Student: The target is a DUF6993 domain-containing protein from Microbacteriaceae: MAFVPGGTAQQNLPIFAQTVASVWSGPDQVHGRAYIDALVADGFSKADMQVTNDETTIGRAVESLQFSVRLGDECLIGQVGPTIASPVTEVAPGLVSGGCLIGQTRPINW

The starting minibinder is: MKKILKKILKKIAKKLGEEEDEDYHEAMEEEVEQVADDEILTKEQIFRFVQNFASQMGLGNYEELRKYFDKFYKEVVQ

Here is the predicted structure of the unmutated complex.
């Protein structure tokens, strides 16, 4: 699968899902940076991405790590976690406020 | 939309035994306040918000939260 330049979220869902599954199969299953970096390597723009924190407020690994890429008015959404049997990947509507994920996200500053 | 989010999160707090957890409720108020007033969210977008919030607080697992959420969403939105 390959990134579809100028493509919709639906057109890019196959490569998005493939990349998420690849990171999940490796040592960084619940590390947000790994998903962001892999998606950048595919050709997705970091400026269009969001990701949630790797750790809880007390420094434990989270049960749910979410990340996203906004393409036009739609979003590619990924979700992984230690109690989630396999990655969830989907297309969803973009937020009225912009971006894809509501609630707390972490800065993508690398 | 903020009222719906708060009602669902309060019901989840009660179900998980966190009804009197001041840190939970303070964090809830802060995160819900950041949602735009004109935002229109699908049921699944609300679930992802609830799951992300609960995960940050170290509460619940995916299957447990899905079950409680589906029940409470019907109670609050219906």
């Amino acid at each position: 699968m390959a990134f579809v330049p100028g493509g919709t979220a639906q057109q890019n869902l196959p490569i998005f899902a493939q990349t998420v599954a690849s990171v999940w199969s490796g040592p960084d299953q619940v590390h947000g940076r790994a998903y962001i970096d892999a998606l950048v390597a595919d050709g997705f723009s970091k400026a269009d991405m969001q990701v949630t924190n790797d750790e809880t407020t007390i420094g434990r690994a989270v049960e749910s790590l979410q990340f996203s890429v906004r393409l036009g008015d739609e979003c590619l959404i990924g979700q992984v976690g230690p109690t989630i049997a396999s990655p969830v990947t989907e297309v969803a509507p973009g937020l009225v406020s912009g971006g894809c994920l509501i609630g707390q996200t972490r800065p993508i500053n690398w | 939309m903020k009222k719906i989010l708060k009602k669902i999160l309060k019901k989840i707090a009660k179900k998980l035994g966190e009804e009197e957890d001041e840190d939970y409720h303070e964090a809830m108020e802060e995160e819900v306040e950041q949602v735009a007033d004109d935002e229109i969210l699908t049921k699944e977008q609300i679930f992802r918000f609830v799951q992300n919030f609960a995960s940050q607080m170290g509460l619940g697992n995916y299957e447990e939260l899905r079950k409680y959420f589906d029940k409470f969403y019907k109670e609050v939105v219906q």

Tutor: Every structure and every effect on binding here is a computational prediction, not a measurement.

Student: Binder Q51, in helix 3, touches target S64 and hydrogen-bonds to Q79, while binder loop residue N61 touches target T83. What do Q51F and N61S do?

Tutor: The design ranks about the same. F51 spreads over target E63, S64, Q79 and I84, and binder S61 still meets target T83. The added packing may just offset the lost hydrogen bond. The starting design remains the template, our best so far.

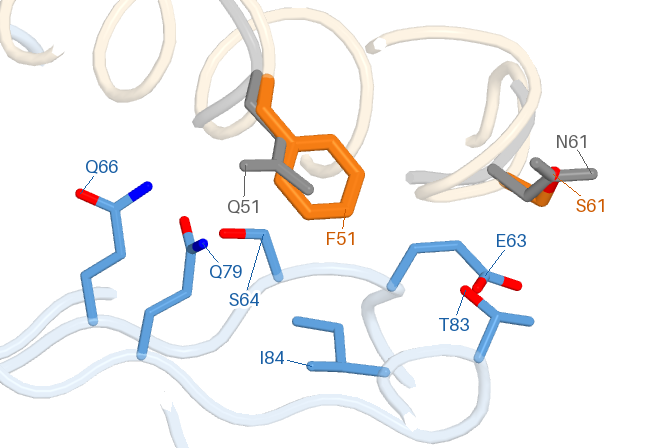
Q51F and N61S near target S64, Q79 and T83, with old side chains gray, new ones orange and target residues blue. Throughout, dashed lines are the polar contacts of just the one model drawn; the discussion ignores those that don't recur across predictions.

Student: What about Q45R and N52K in helix 3? Q45 hydrogen-bonds to the target's P93 backbone; N52 touches target T52 and bonds to the Q104 backbone.

Tutor: Predicted binding is stronger, and both enter the template. Those contacts survive. R45 adds target I77, A92 and a bond to the C100 backbone, while K52 adds target Q66 and G103. Longer side chains probably help by packing while still reaching backbone oxygens, though neither substitution is tested alone.

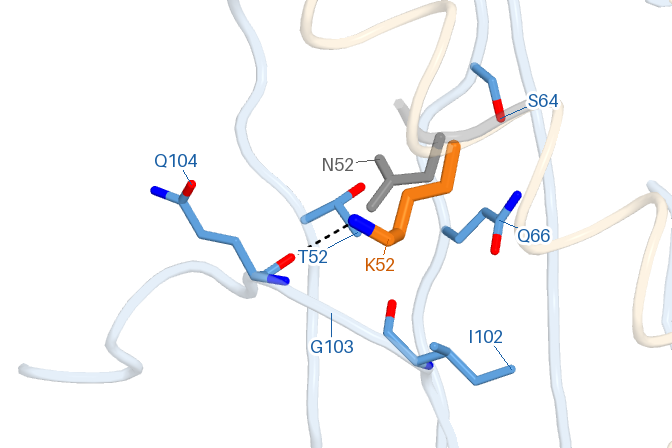
N52K among target T52, Q66, G103 and Q104.

Student: Binder loop residue E39 lies against target L95 and V96 and bonds to the V96 backbone. M57, in helix 3, grazes target T57. How do E39M and M57L fare?

Tutor: They come out behind in the prediction. M39 keeps only target L95, and L57 makes no lasting contact. Methionine cannot replace the carboxylate's hydrogen bonding, which may contribute.

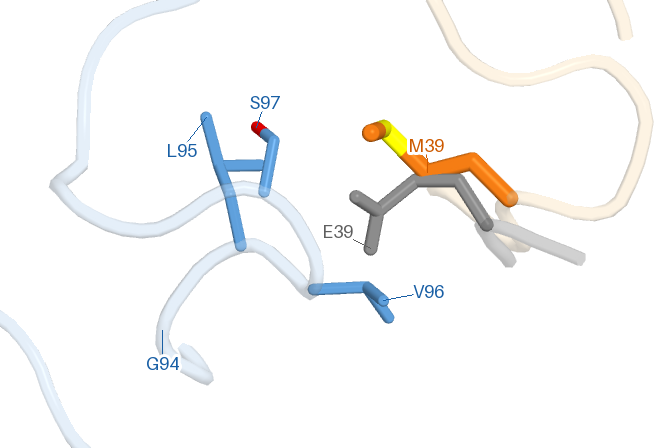
E39M beside target L95, V96 and S97.

Student: In that binder loop, D38 brushes target V96 and L41 rests on target I102. What happens with D38F and L41R?

Tutor: The design ranks far worse. F38 settles against target V96, but R41 has no stable partner. Trading a hydrophobic contact with target I102 for a charged side chain is the likely cost, although F38 could share the blame.

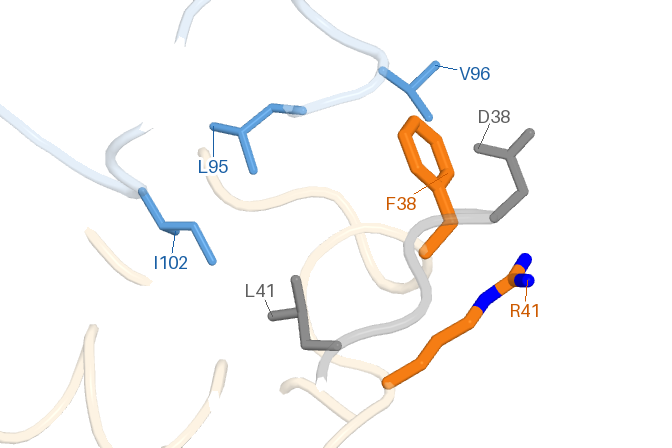
D38F and L41R near target L95, V96 and I102.

Student: And F49V with S55E, in helix 3? F49 contacts target I102; S55 touches target S64 and bonds to the E63 and S64 backbone.

Tutor: Predicted binding is much weaker. V49 loses steady contact, and binder E55 touches target E63 without either bond. Binder E31 also loses target G103 and Q104. Valine is probably too short, and glutamate too large for serine's place against the backbone.

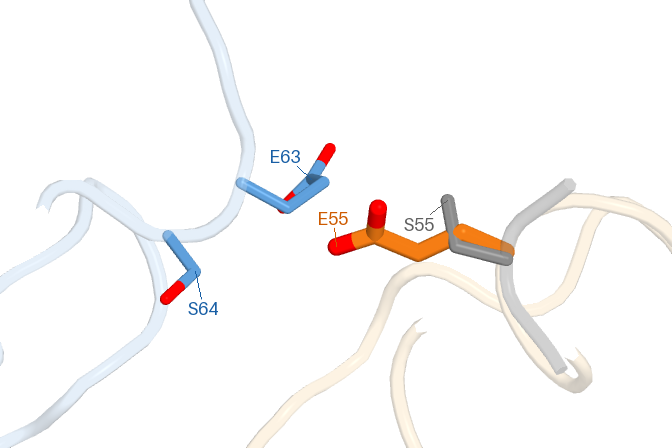
S55E beside target E63 and S64, with the old binder laid onto the new pose.

Student: Binder L41 meets target I102, and binder K52 meets target T52, Q66, G103 and the Q104 backbone. What follows from L41S and K52T?

Tutor: This pair falls far behind in the prediction. The binder has no reliable placement, so I cannot describe new contacts. Shortening both side chains plausibly removes two supports at once.

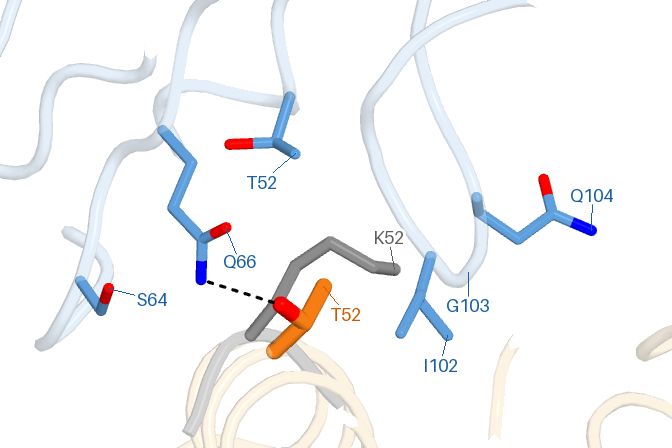
K52T with target T52, Q66, G103 and Q104.

Student: Suppose the only substitution is L41Y, at that loop contact with target I102?

Tutor: Predicted binding is essentially unchanged, and the template keeps leucine. Y41 retains target I102 and adds L95, while binder A36 loses target V96. The position seems to accept another large side chain with a hydrophobic face.

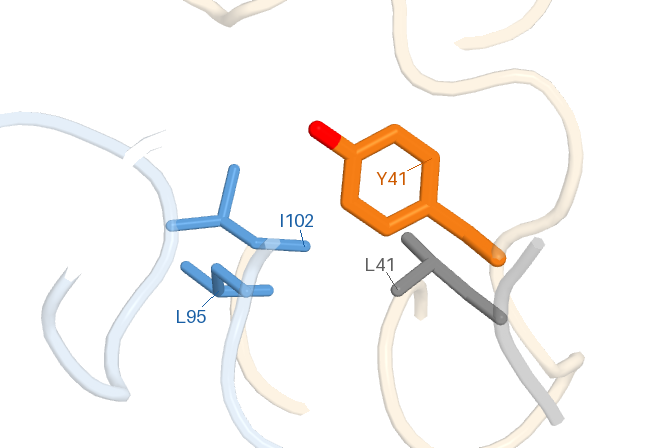
L41Y beside target L95 and I102.

Student: Binder F49 sits on target I102, and G58, in the loop after helix 3, just skims target T56. What do F49L and G58D give?

Tutor: A design that ranks worse. L49 still reaches target I102, and D58 touches target T56 and I58 and forms a salt bridge with R60. Those contacts don't explain the decline. Losing the aromatic ring or glycine's backbone freedom might.

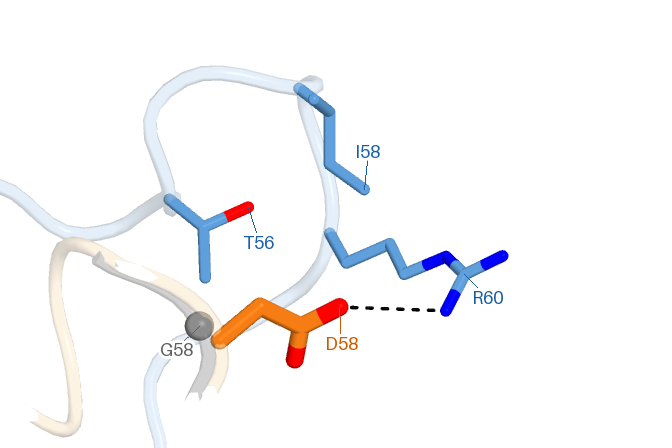
G58D near target T56, I58 and R60.

Student: How about E39D alone, shortening the loop residue that lies along target L95 and V96?

Tutor: Predicted binding is weaker. D39 keeps target L95 and the V96 backbone bond and gains hydrogen bonds to S97, but both it and binder A36 stop packing against target V96. Since methionine loses that packing too, glutamate's combination of reach and polar tip appears to matter.

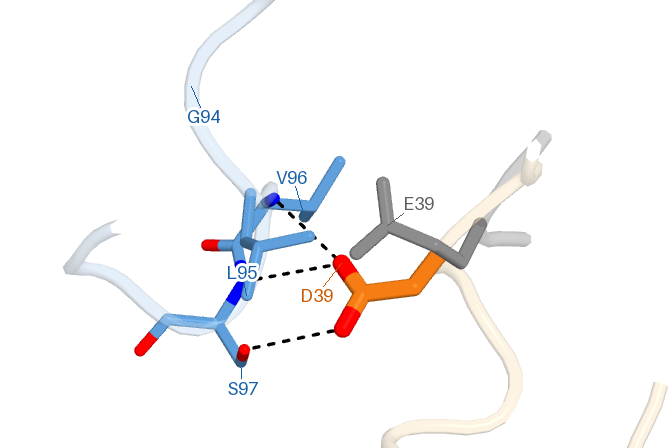
E39D beside target L95, V96 and S97.

Student: In the template, binder Q51 only grazes target S64, Q66, Q79 and I84. What does Q51V do?

Tutor: It comes out ahead in the prediction and joins the template. V51 nestles against target S64, and binder N61 and Y62 gain contacts with target E63. A compact nonpolar residue may let this region settle in a way that glutamine and phenylalanine do not.

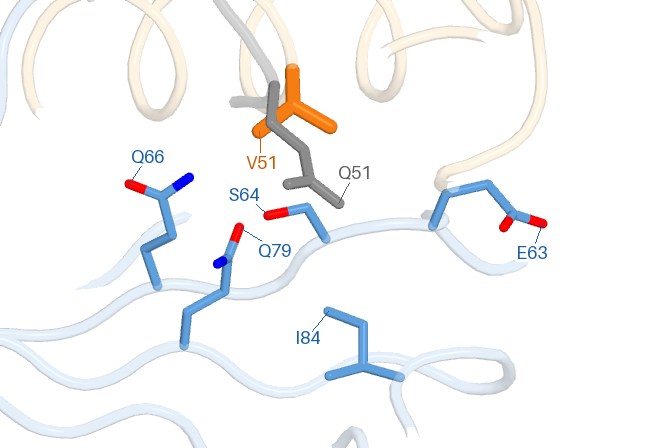
Q51V among target S64, Q66, Q79 and I84.

Student: R48, in helix 3, forms a salt bridge with target E90, and its backbone bonds to target Q66. Binder N61 now touches target E63. What about R48L with N61S?

Tutor: That ranks better, so both are carried forward. L48 gives up the salt bridge, keeps the backbone bond and lies across target Q66, I77 and Q79. S61 hardly reaches target E63. Leucine's fit on these strands is the likelier cause, though the pair doesn't isolate it.

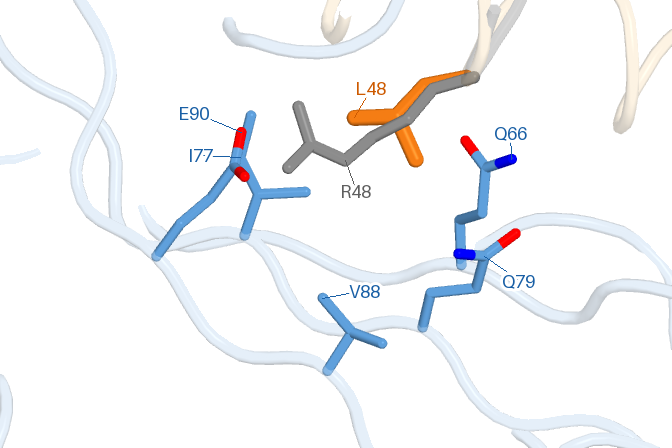
R48L near target Q66, I77, Q79 and E90.

Student: Take L48Y and K52T. L48 covers target Q66, I77 and Q79; K52 touches target T52 and Q66 and bonds to the Q104 backbone.

Tutor: Predicted binding is far weaker. Y48 gains a hydrogen bond to target E90 but leaves I77. The new threonine bonds to target Q66 and loses Q104, and binder S55 loses its bond to target S64. The new polar contacts apparently cannot replace leucine's fit and lysine's reach.

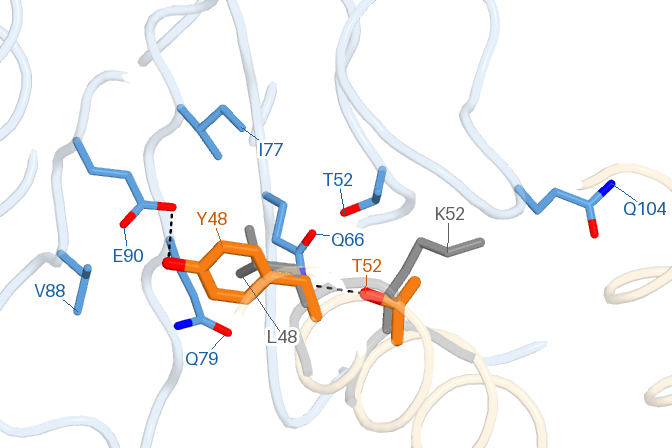
L48Y and K52T among target T52, Q66, I77, E90 and Q104.

Student: Binder R45 contacts target I77 and the P93 backbone, and binder F49 contacts target I102. Where do R45E and F49L land?

Tutor: Far behind the template in the prediction. E45 only brushes the target around P93, while L49 keeps target I102. Glutamate cannot donate a hydrogen bond to a backbone oxygen as glutamine and arginine can, which may add to any cost of F49L.

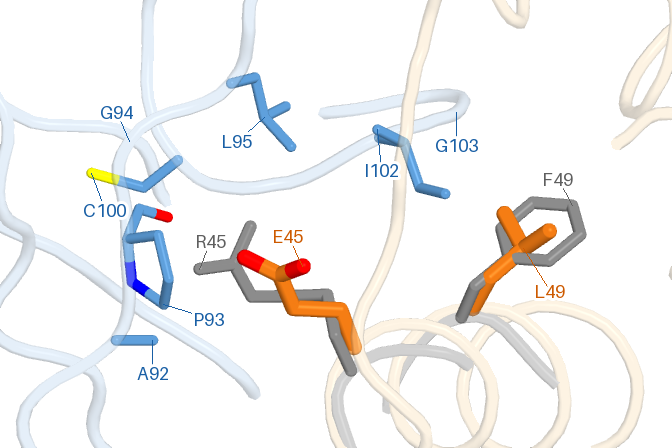
R45E and F49L near target A92, P93, L95 and I102.

Student: What of F47I and L48F in helix 3? F47 has no regular target partner, and L48 rests on target Q66, I77 and Q79.

Tutor: The design ranks worse. I47 stays out of contact, and F48 keeps leucine's partners and adds target E90, while binder V51 loses target S64. The contacts give no clear explanation. A ring at 48 may shift the helix, or F47I may disturb the binder's own packing.

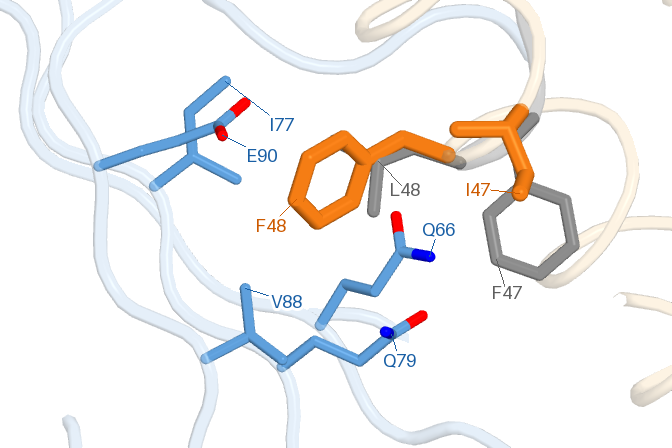
L48F and F47I with target Q66, I77, Q79 and E90.

Student: Binder L41 and F49 both lean on target I102. What is the effect of L41S with F49E?

Tutor: Predicted binding is much weaker, with no dependable pose to inspect. Both hydrophobic partners of target I102 become polar, which probably leaves that nonpolar side chain poorly covered.

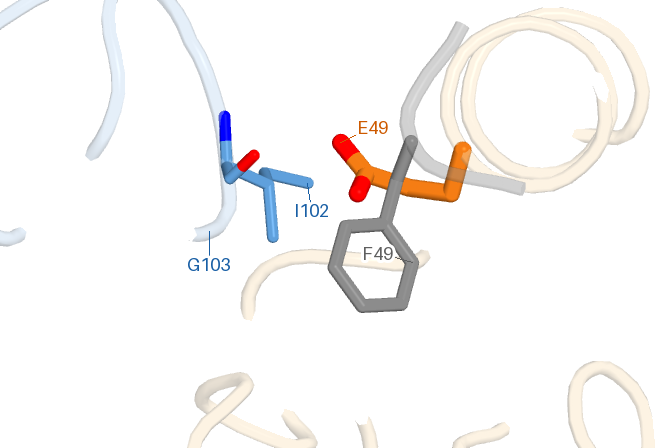
F49E beside target I102 and G103.

Student: At the end of helix 3, Q56 shares a backbone-to-backbone hydrogen bond with target T57, which binder M57 touches lightly. How do Q56F and M57Y compare?

Tutor: They rank better and enter the template. F56 keeps the backbone bond and lies across target N53, E55, T56 and T57, while Y57 sits against target T57. The rings likely give this target loop a broad surface to rest on, though their separate contributions are unknown.

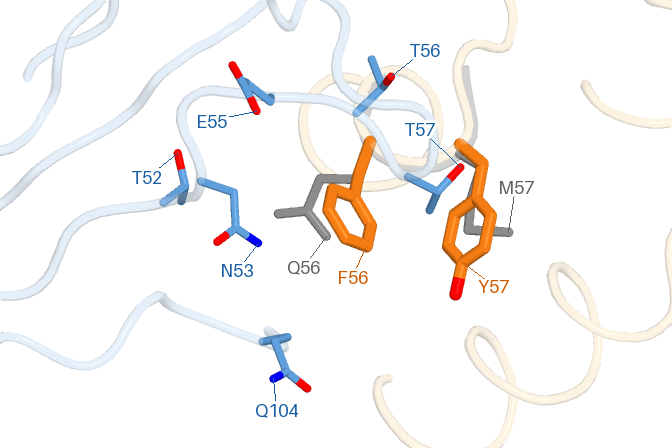
Q56F and M57Y near target N53, E55, T56 and T57.

Student: Which design is best overall?

Tutor: The one carrying Q45R, R48L, Q51V, N52K, Q56F, M57Y and N61S. It ranks far better than the start and has a confidently predicted interface. Its sequence is: MKKILKKILKKIAKKLGEEEDEDYHEAMEEEVEQVADDEILTKERIFLFVVKFASFYGLGSYEELRKYFDKFYKEVVQ

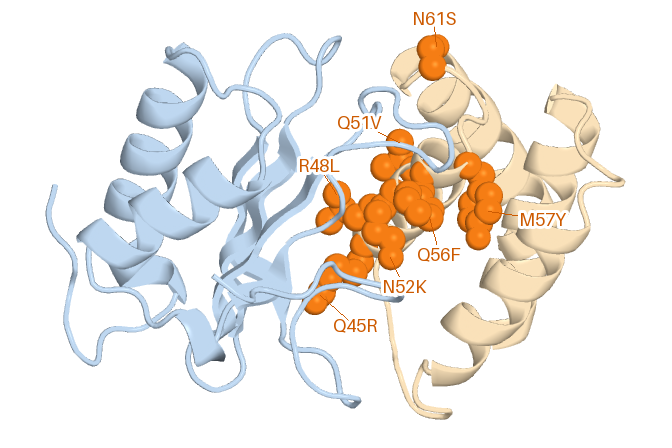
The final complex, with the target pale blue, the binder pale orange and side chains that differ from the start as orange spheres.

Student: So what does this target want from a binder?

Tutor: The predictions favor an interface built on helix 3, combining nonpolar packing with hydrogen bonds to the target's backbone. For packing, they favor leucine at binder position 48 over the target strands, compact valine at 51, and aromatic rings at 56 and 57 against the loop around target T57. Target I102 is best covered by binder F49 together with leucine or tyrosine at 41.

For the backbone bonds, they favor long donors, arginine at binder position 45 and lysine at 52, and small serine at 55. Outside that helix, glutamate suits position 39 beside target V96, and binder E31 contacts target Q104, though no substitution tests it.

They argue against shortening E39. With less certainty, because these substitutions come in pairs, they also disfavor methionine at 39, serine or arginine at 41, glutamate at 45 or 55, rings at 48, smaller or charged residues at 49, and threonine at 52. An extra salt bridge or hydrogen bond does not by itself mean stronger predicted binding, especially when existing packing is lost.